# Side-chain swaps in a minibinder against HypB

The target is the bacterial hydrogenase maturation factor HypB.

Target sequence: MKVKIVQSLLQGNDVIANSLREEFKRKGIFVFNIISSPGAGKTTLLENFAKIIIGRLKVGVIVGDIEDSVDAQRIESSGVKTIQLNTKGACHLDAGMIKTALIDFDVDNLDLLIIENVGNLVCPSDFDLGEDMKIVVLSTTEGDDKPKKYPGTFFKADAVIINKIDLLDFTNFSLEKAKNDIKTINYKAKIFEISAVKPETLYDFANFILDKVRWKKSLVF

Starting binder: GIDRLMRQIDDLMRQHDDQSKLFQLYQLLKMMEHLKRVVEAEGVSPESEGFARDVRDRYDELKREIQ

In silico complex, binder last:
Amino acid sequence: MKVKIVQSLLQGNDVIANSLREEFKRKGIFVFNIISSPGAGKTTLLENFAKIIIGRLKVGVIVGDIEDSVDAQRIESSGVKTIQLNTKGACHLDAGMIKTALIDFDVDNLDLLIIENVGNLVCPSDFDLGEDMKIVVLSTTEGDDKPKKYPGTFFKADAVIINKIDLLDFTNFSLEKAKNDIKTINYKAKIFEISAVKPETLYDFANFILDKVRWKKSLVF
Amino acid sequence: GIDRLMRQIDDLMRQHDDQSKLFQLYQLLKMMEHLKRVVEAEGVSPESEGFARDVRDRYDELKREIQ
């Protein structure tokens, strides 16, 4: 019974998400949806990622938050167009919220749209937002038990960023265990090991995204 | 119809912890359905057997918590 409620909600969401997907495809916009627990370093990661790509791509960011925060201001200071959405207590963004945001947030001429989801490792993964890619951020400070604890989230991930690798020696986190558990759940997931505060650790991820953007743009012509 | 259902779901979604458990339950159920299809198509393997048991155990545990 309770599962039917979630199923009905997601069915309604998917109609709107498919419409968004077709719009992004026509406009040649690559979209990724980034998901993590609070405190995993998602905002710092995006801030420093934006600094790497700002001269190469036209980027927009939609930031989802339960209440107003400084996250959008931090990302905007990196030179990318940003809008913040207040979810009013919801643990996720949905496709309707994205559709409404696009009324006021012109995405024409963007190469890349980033959706920074609400800080929750579970709820956001079920909601299709019309994105090309779901990215899950797992920090070393959270523990390496999260893939087995939340296998649904990691099953839906196109990529997983293991963040805060500079802190490994101060944790019980095993990179080998985490990567093996992720691959058992989802053998297709691409895994990146990053310290968001060390720009050189972002270059492989940045090049990965640049390749995806170039590929999608080539399909429009 | 759909509007009333969406409002009911919005009310549930405003209770953050309960939302997360409900979505987790849904995800685990979908994962068990997926693993059943994999076993039917490819047979049982040592890694798939252990993972399937872990998913089942998490589902049963969470279902008891939600009551």

None of these binders was made or tested, so every structure and binding effect described here is a prediction.

## 1. What does Q27I + L29W do?

On the binder's second helix, Gln27 hydrogen-bonds to HypB's Ser125, Asp126 and Val122 backbone, while Leu29 rests against HypB's Val3.

Result: The pair is expected to reduce affinity, so the starting binder remains the current lead. No reliable binding position emerges. Isoleucine's side chain cannot form glutamine's hydrogen bonds, a plausible cause, though the swaps are not separated here.

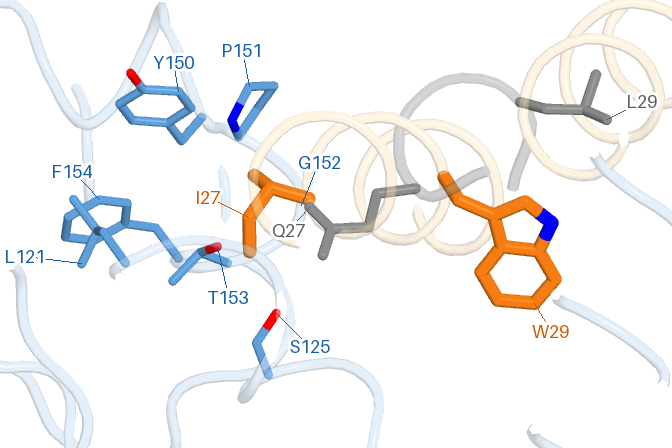
Q27I + L29W overlaid on the earlier pose, with old side chains gray, new ones orange and target residues, including Ser125 and Gly152, blue. These views use one predicted model apiece and draw its polar contacts as dashes; only those that persist from model to model count as bonds in the text.

## 2. How does S20M fare?

The binder's Ser20, early in helix 2, hydrogen-bonds to the target's Asn120.

Result: This swap is expected to enhance affinity, and the design becomes the current lead. Met20 trades that bond for packing against HypB's Val122 and Tyr150, and binder Gln24 gains a hydrogen bond to the target's Lys149 backbone. A longer, flexible side chain probably helps by reaching nonpolar surface that serine cannot.

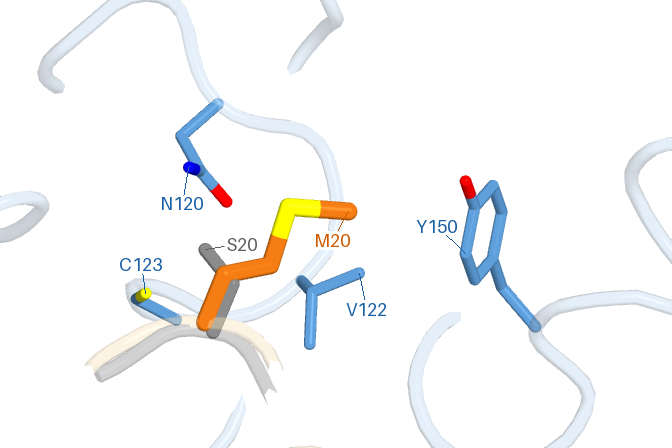
S20M beside target residues Asn120, Val122, Cys123 and Tyr150.

## 3. What happens with L22I?

Leu22, on binder helix 2, lies against HypB's Lys2 and Val6.

Result: Predicted affinity is about the same, and the swap is not kept. Ile22 touches only Lys2, and a few contacts elsewhere disappear, apparently at little cost.

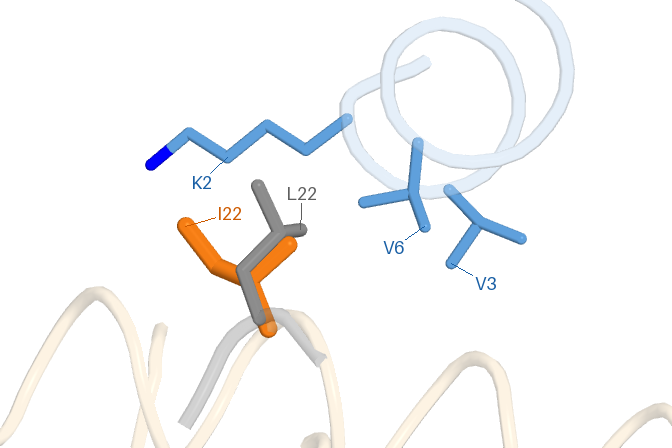
L22I with the target's Lys2, Val3 and Val6.

## 4. What about F23W + Y26M?

Both aromatics sit on binder helix 2. Phe23 contacts HypB's Val6, His92, Cys123 and Phe127, while Tyr26 meets its Val3, Val6, Gln7, Leu10 and Asp126.

Result: A large reduction in affinity is expected, and the current lead stands. The binder cannot be placed with confidence. Tryptophan may crowd its site, or methionine may cover less surface than tyrosine's ring.

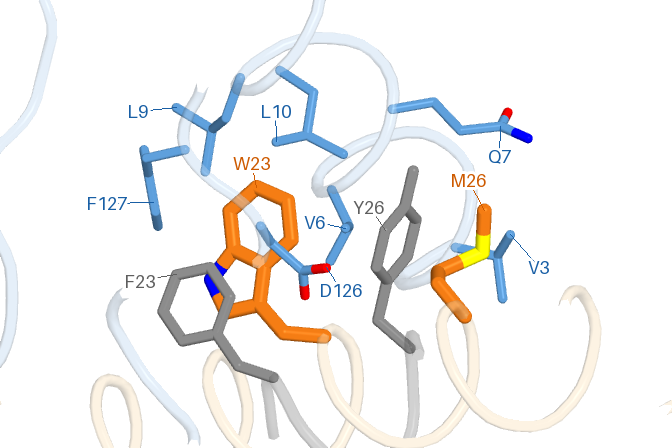
F23W + Y26M near target residues Val6, Leu10, Asp126 and Phe127.

## 5. How does Q19I + H34Y compare?

Along binder helix 2, Gln19 hydrogen-bonds to HypB's Gly89 backbone and touches its Cys91. Farther on, His34 leans on the target's Phe155.

Result: These swaps are expected to reduce affinity sharply and are dropped. There is no dependable model of the complex. A lost hydrogen bond at 19 or a bulkier ring at 34 could be responsible.

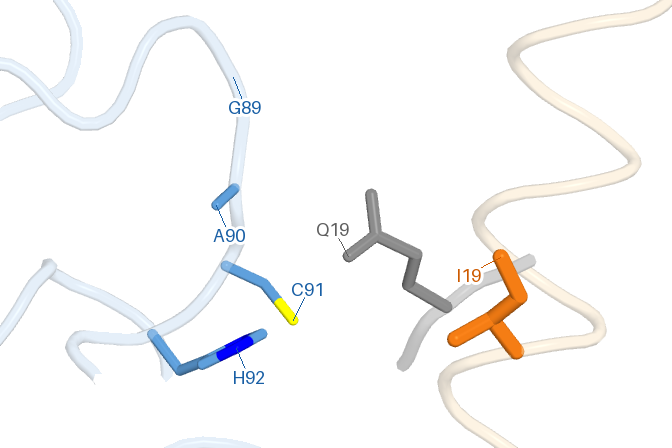
Q19I beside the target's Gly89, Ala90, Cys91 and His92.

## 6. What does D10E change?

Asp10, on binder helix 1, has no lasting contact with HypB.

Result: Affinity is expected to hold steady, and the current lead is unchanged. Glu10 carries the same charge and likewise finds no stable partner on the target.

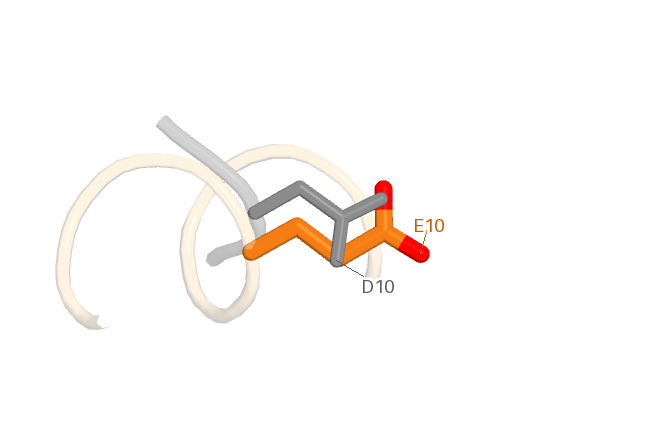
D10E, with no target residue near enough to draw.

## 7. What comes of M20Q + L29W?

Binder Met20 sits against HypB's Val122 and Tyr150, and binder Leu29 against its Val3.

Result: With predicted affinity essentially unchanged, neither swap is adopted. Gln20 hydrogen-bonds to HypB's Asn120 and touches its Val122 and Cys123, while Trp29 reaches its Val3 and Gln7. Glutamine's similar length may let it stand in for methionine. Tolerance of Trp29 here also points toward Q27I as the problem in design 1.

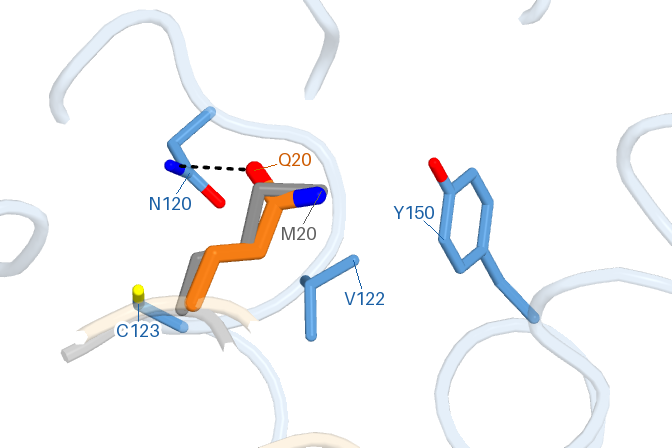
M20Q among target residues Asn120, Val122, Cys123 and Tyr150.

## 8. How does Q27S fare?

Besides making its hydrogen bonds, binder Gln27 nestles against HypB's Asp126 and Gly152.

Result: Serine is expected to reduce affinity, so Gln27 stays. The binder's placement becomes uncertain. Serine is polar too, but probably too short to bridge the same partners.

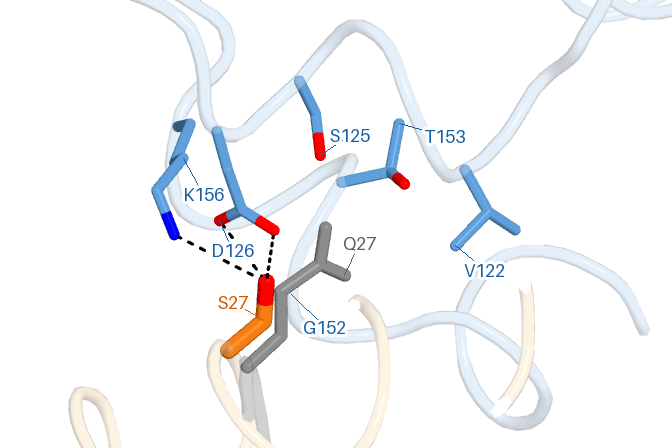
Q27S with the target's Val122, Ser125, Asp126 and Gly152.

## 9. What happens with L12P?

Leu12, on binder helix 1, only grazes HypB's Glu67 and Gly89.

Result: No appreciable change in affinity is predicted, and Leu12 is retained. Pro12 makes no persistent target contact. Proline often disrupts helices, so this stretch may matter little to the interface.

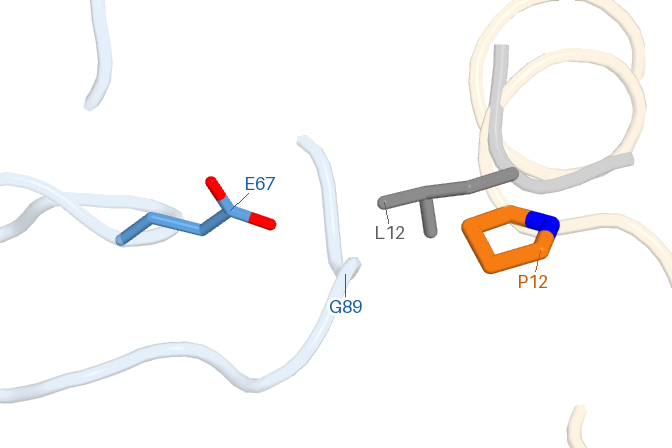
L12P near target residues Glu67 and Gly89.

## 10. What about H16R + L28F?

His16, in the binder loop before helix 2, touches HypB's Ile66 and Cys91. Leu28, within that helix, meets the target's Pro151.

Result: Expected affinity stays level, and neither swap carries forward. Arg16 has no steady partner, while Phe28 still meets Pro151. Histidine's contacts seem dispensable, although the two swaps could offset each other.

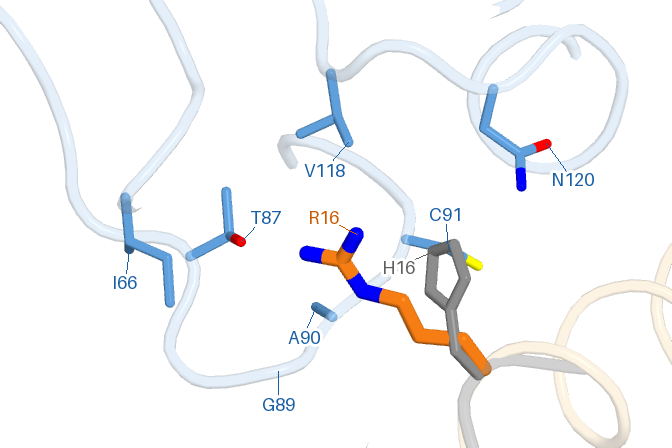
H16R with target residues including Ile66, Cys91 and Asn120.

## 11. How does L25F + H34Q compare?

On binder helix 2, Leu25 contacts the target's Val3, and His34 its Phe155.

Result: Reduced affinity is expected, leaving the current lead in place. No convincing bound arrangement appears. Phenylalanine may be too bulky at 25, or glutamine may fit Phe155 less well than histidine's ring does.

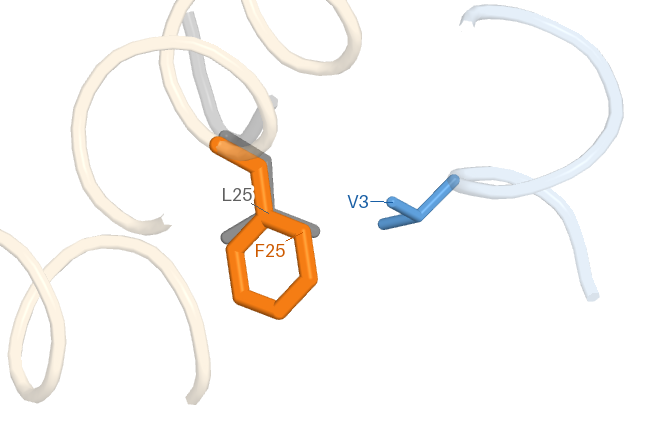
L25F beside the target's Val3.

## 12. What does R58V do?

From binder helix 3, Arg58 hydrogen-bonds to the backbone of HypB's Lys149.

Result: This single swap is expected to reduce affinity greatly and is discarded. The complex can no longer be modelled confidently. Valine lacks arginine's reach and hydrogen-bond donors and suits helices less well, any of which could contribute.

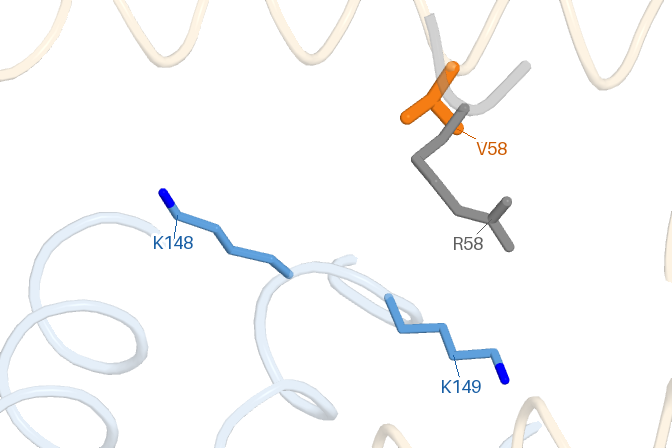
R58V overlaid on the earlier pose, near target residues Lys148 and Lys149.

## 13. What comes of H16W + D54I?

Binder His16 contacts HypB's Ile66 and Cys91, while Asp54, on binder helix 3, just brushes the target's Lys148.

Result: The pair is expected to enhance affinity greatly, making this design the current lead. Trp16 spreads over HypB's Ile66, Ala90, Cys91, Val118 and Asn120 and hydrogen-bonds to its Gly89 backbone. Ile54 settles among the target's Lys148, Pro151, Thr184 and Ile185. Burying more nonpolar surface probably helps, but neither swap can be credited alone.

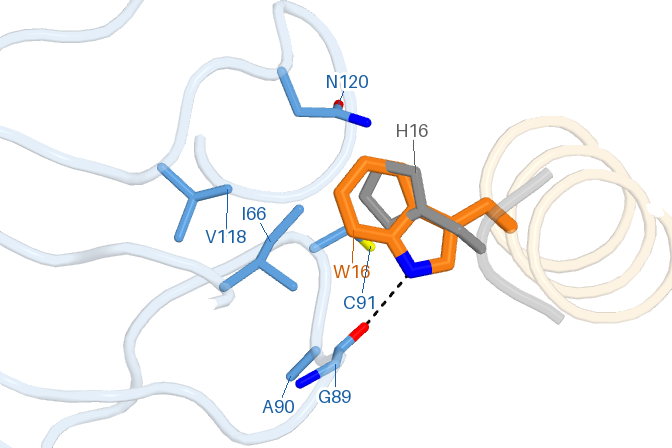
H16W among target residues Ile66, Gly89, Cys91 and Val118.

## 14. How does M20W + I54D fare?

Binder Met20 now touches HypB's Asn120 and Val122, and binder Ile54 occupies the patch around its Pro151 and Ile185.

Result: A steep reduction in affinity is predicted, so both swaps are set aside. No trustworthy pose is found. Restoring aspartate probably gives up nonpolar packing at 54, and tryptophan may be too large at 20.

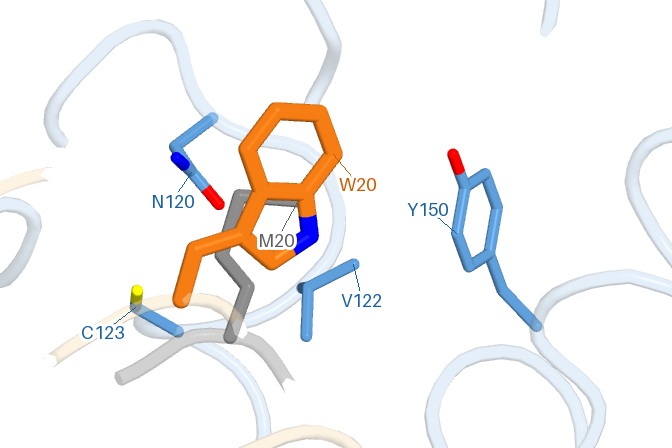
M20W beside the target's Asn120, Val122, Cys123 and Tyr150.

## 15. What happens with Q27N + I54F?

Binder Gln27 bonds to HypB's Val122, Ser125 and Asp126, while binder Ile54 contacts its Lys148, Pro151, Thr184 and Ile185.

Result: Together the swaps are expected to reduce affinity substantially, and the current lead holds. Asn27 bonds only to Asp126, and Phe54 exchanges the target's Pro151 for its Asp181. The shorter amide, a poorly fitting ring or both may explain the loss.

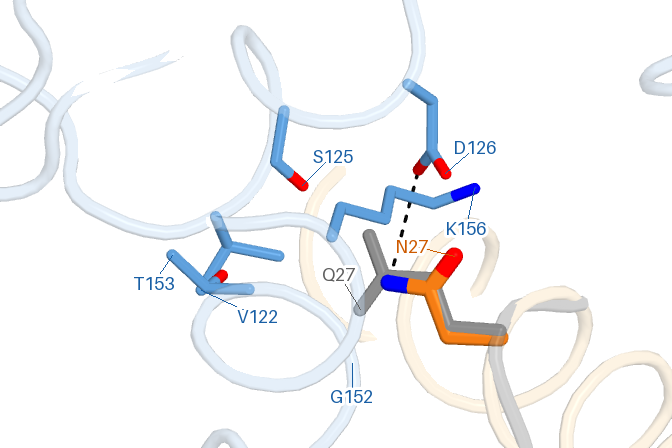
Q27N near target residues Val122, Ser125, Asp126 and Gly152.

## 16. What about W16T + G50A?

The binder's Trp16 covers the site around HypB's Ile66 and Cys91. Gly50, on binder helix 3, lightly touches the target's Thr184.

Result: A large enhancement of affinity is expected, and this design becomes the current lead. Thr16 hydrogen-bonds through its backbone to HypB's Lys2, which also forms a salt bridge with binder Asp17. Binder Met13 reaches the target's Val3, while binder Phe23 and Tyr26 lose some packing.

Ala50 still only skims Thr184, though alanine generally stabilizes helices relative to glycine. That or the new loop contacts could help, but contacts alone do not explain so large a gain.

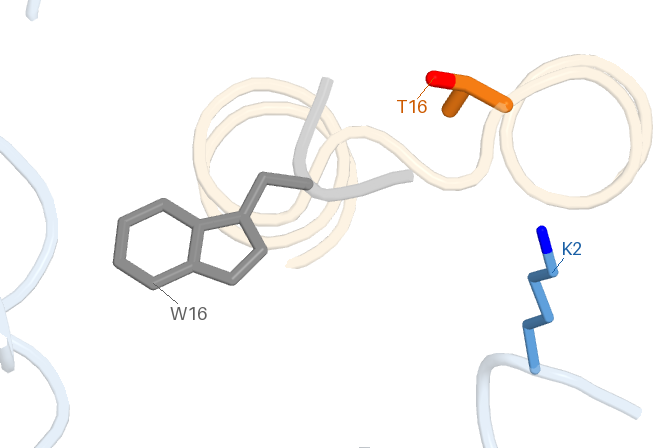
W16T beside target Lys2, with the old binder overlaid on the new pose.

## 17. How does F23I + Q27N compare?

Binder Phe23 now rests on HypB's Asp126 and Phe127, and binder Gln27 retains its hydrogen-bond network.

Result: The pair is expected to reduce affinity and is not kept. Ile23 loses Phe127, while Asn27 bonds to the target's Asp126 and Lys156 but no longer to its Val122 or Ser125. Either loss could matter.

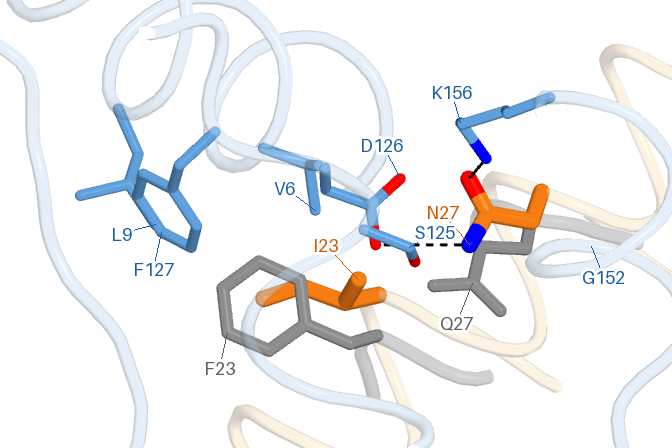
F23I + Q27N with target residues Ser125, Asp126, Phe127 and Lys156.

## What HypB wants from a binder

Design 16 ranks best overall. It carries H16T + S20M + G50A + D54I and is expected to enhance affinity greatly over the start.

Final sequence: GIDRLMRQIDDLMRQTDDQMKLFQLYQLLKMMEHLKRVVEAEGVSPESEAFARIVRDRYDELKREIQ

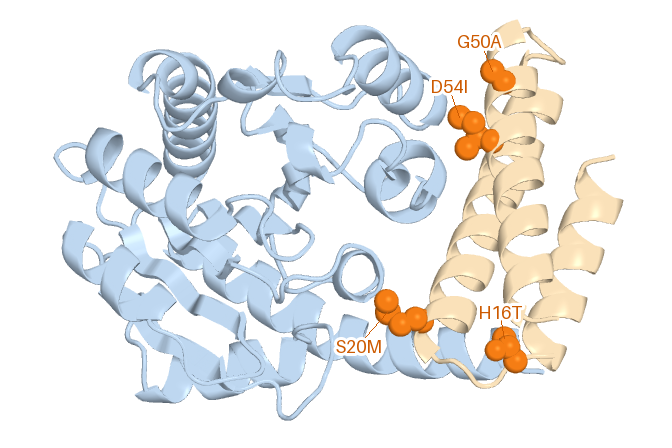
The final complex, with HypB pale blue, the binder pale orange and side chains that differ from the start as orange spheres.

The predictions favor an interface carried by binder helices 2 and 3. Single swaps give the clearest support for Gln27, bonding to HypB's Val122, Ser125 and Asp126, and Arg58, reaching its Lys149 backbone. They also favor methionine over serine at 20, against the target's Val122; similarly long glutamine appears acceptable.

Paired swaps suggest, less firmly, isoleucine at 54 for the target's Pro151 and Ile185 patch, and retaining the binder's Phe23, Tyr26 and His34 rings. Binder Thr16 and Ala50 are favored together, despite giving up tryptophan's broad contacts.

The predictions argue against shortening Gln27 or replacing Arg58 with valine, and more tentatively against aspartate or phenylalanine at 54. The swaps tried at binder positions 10, 12 and 22 make little computed difference.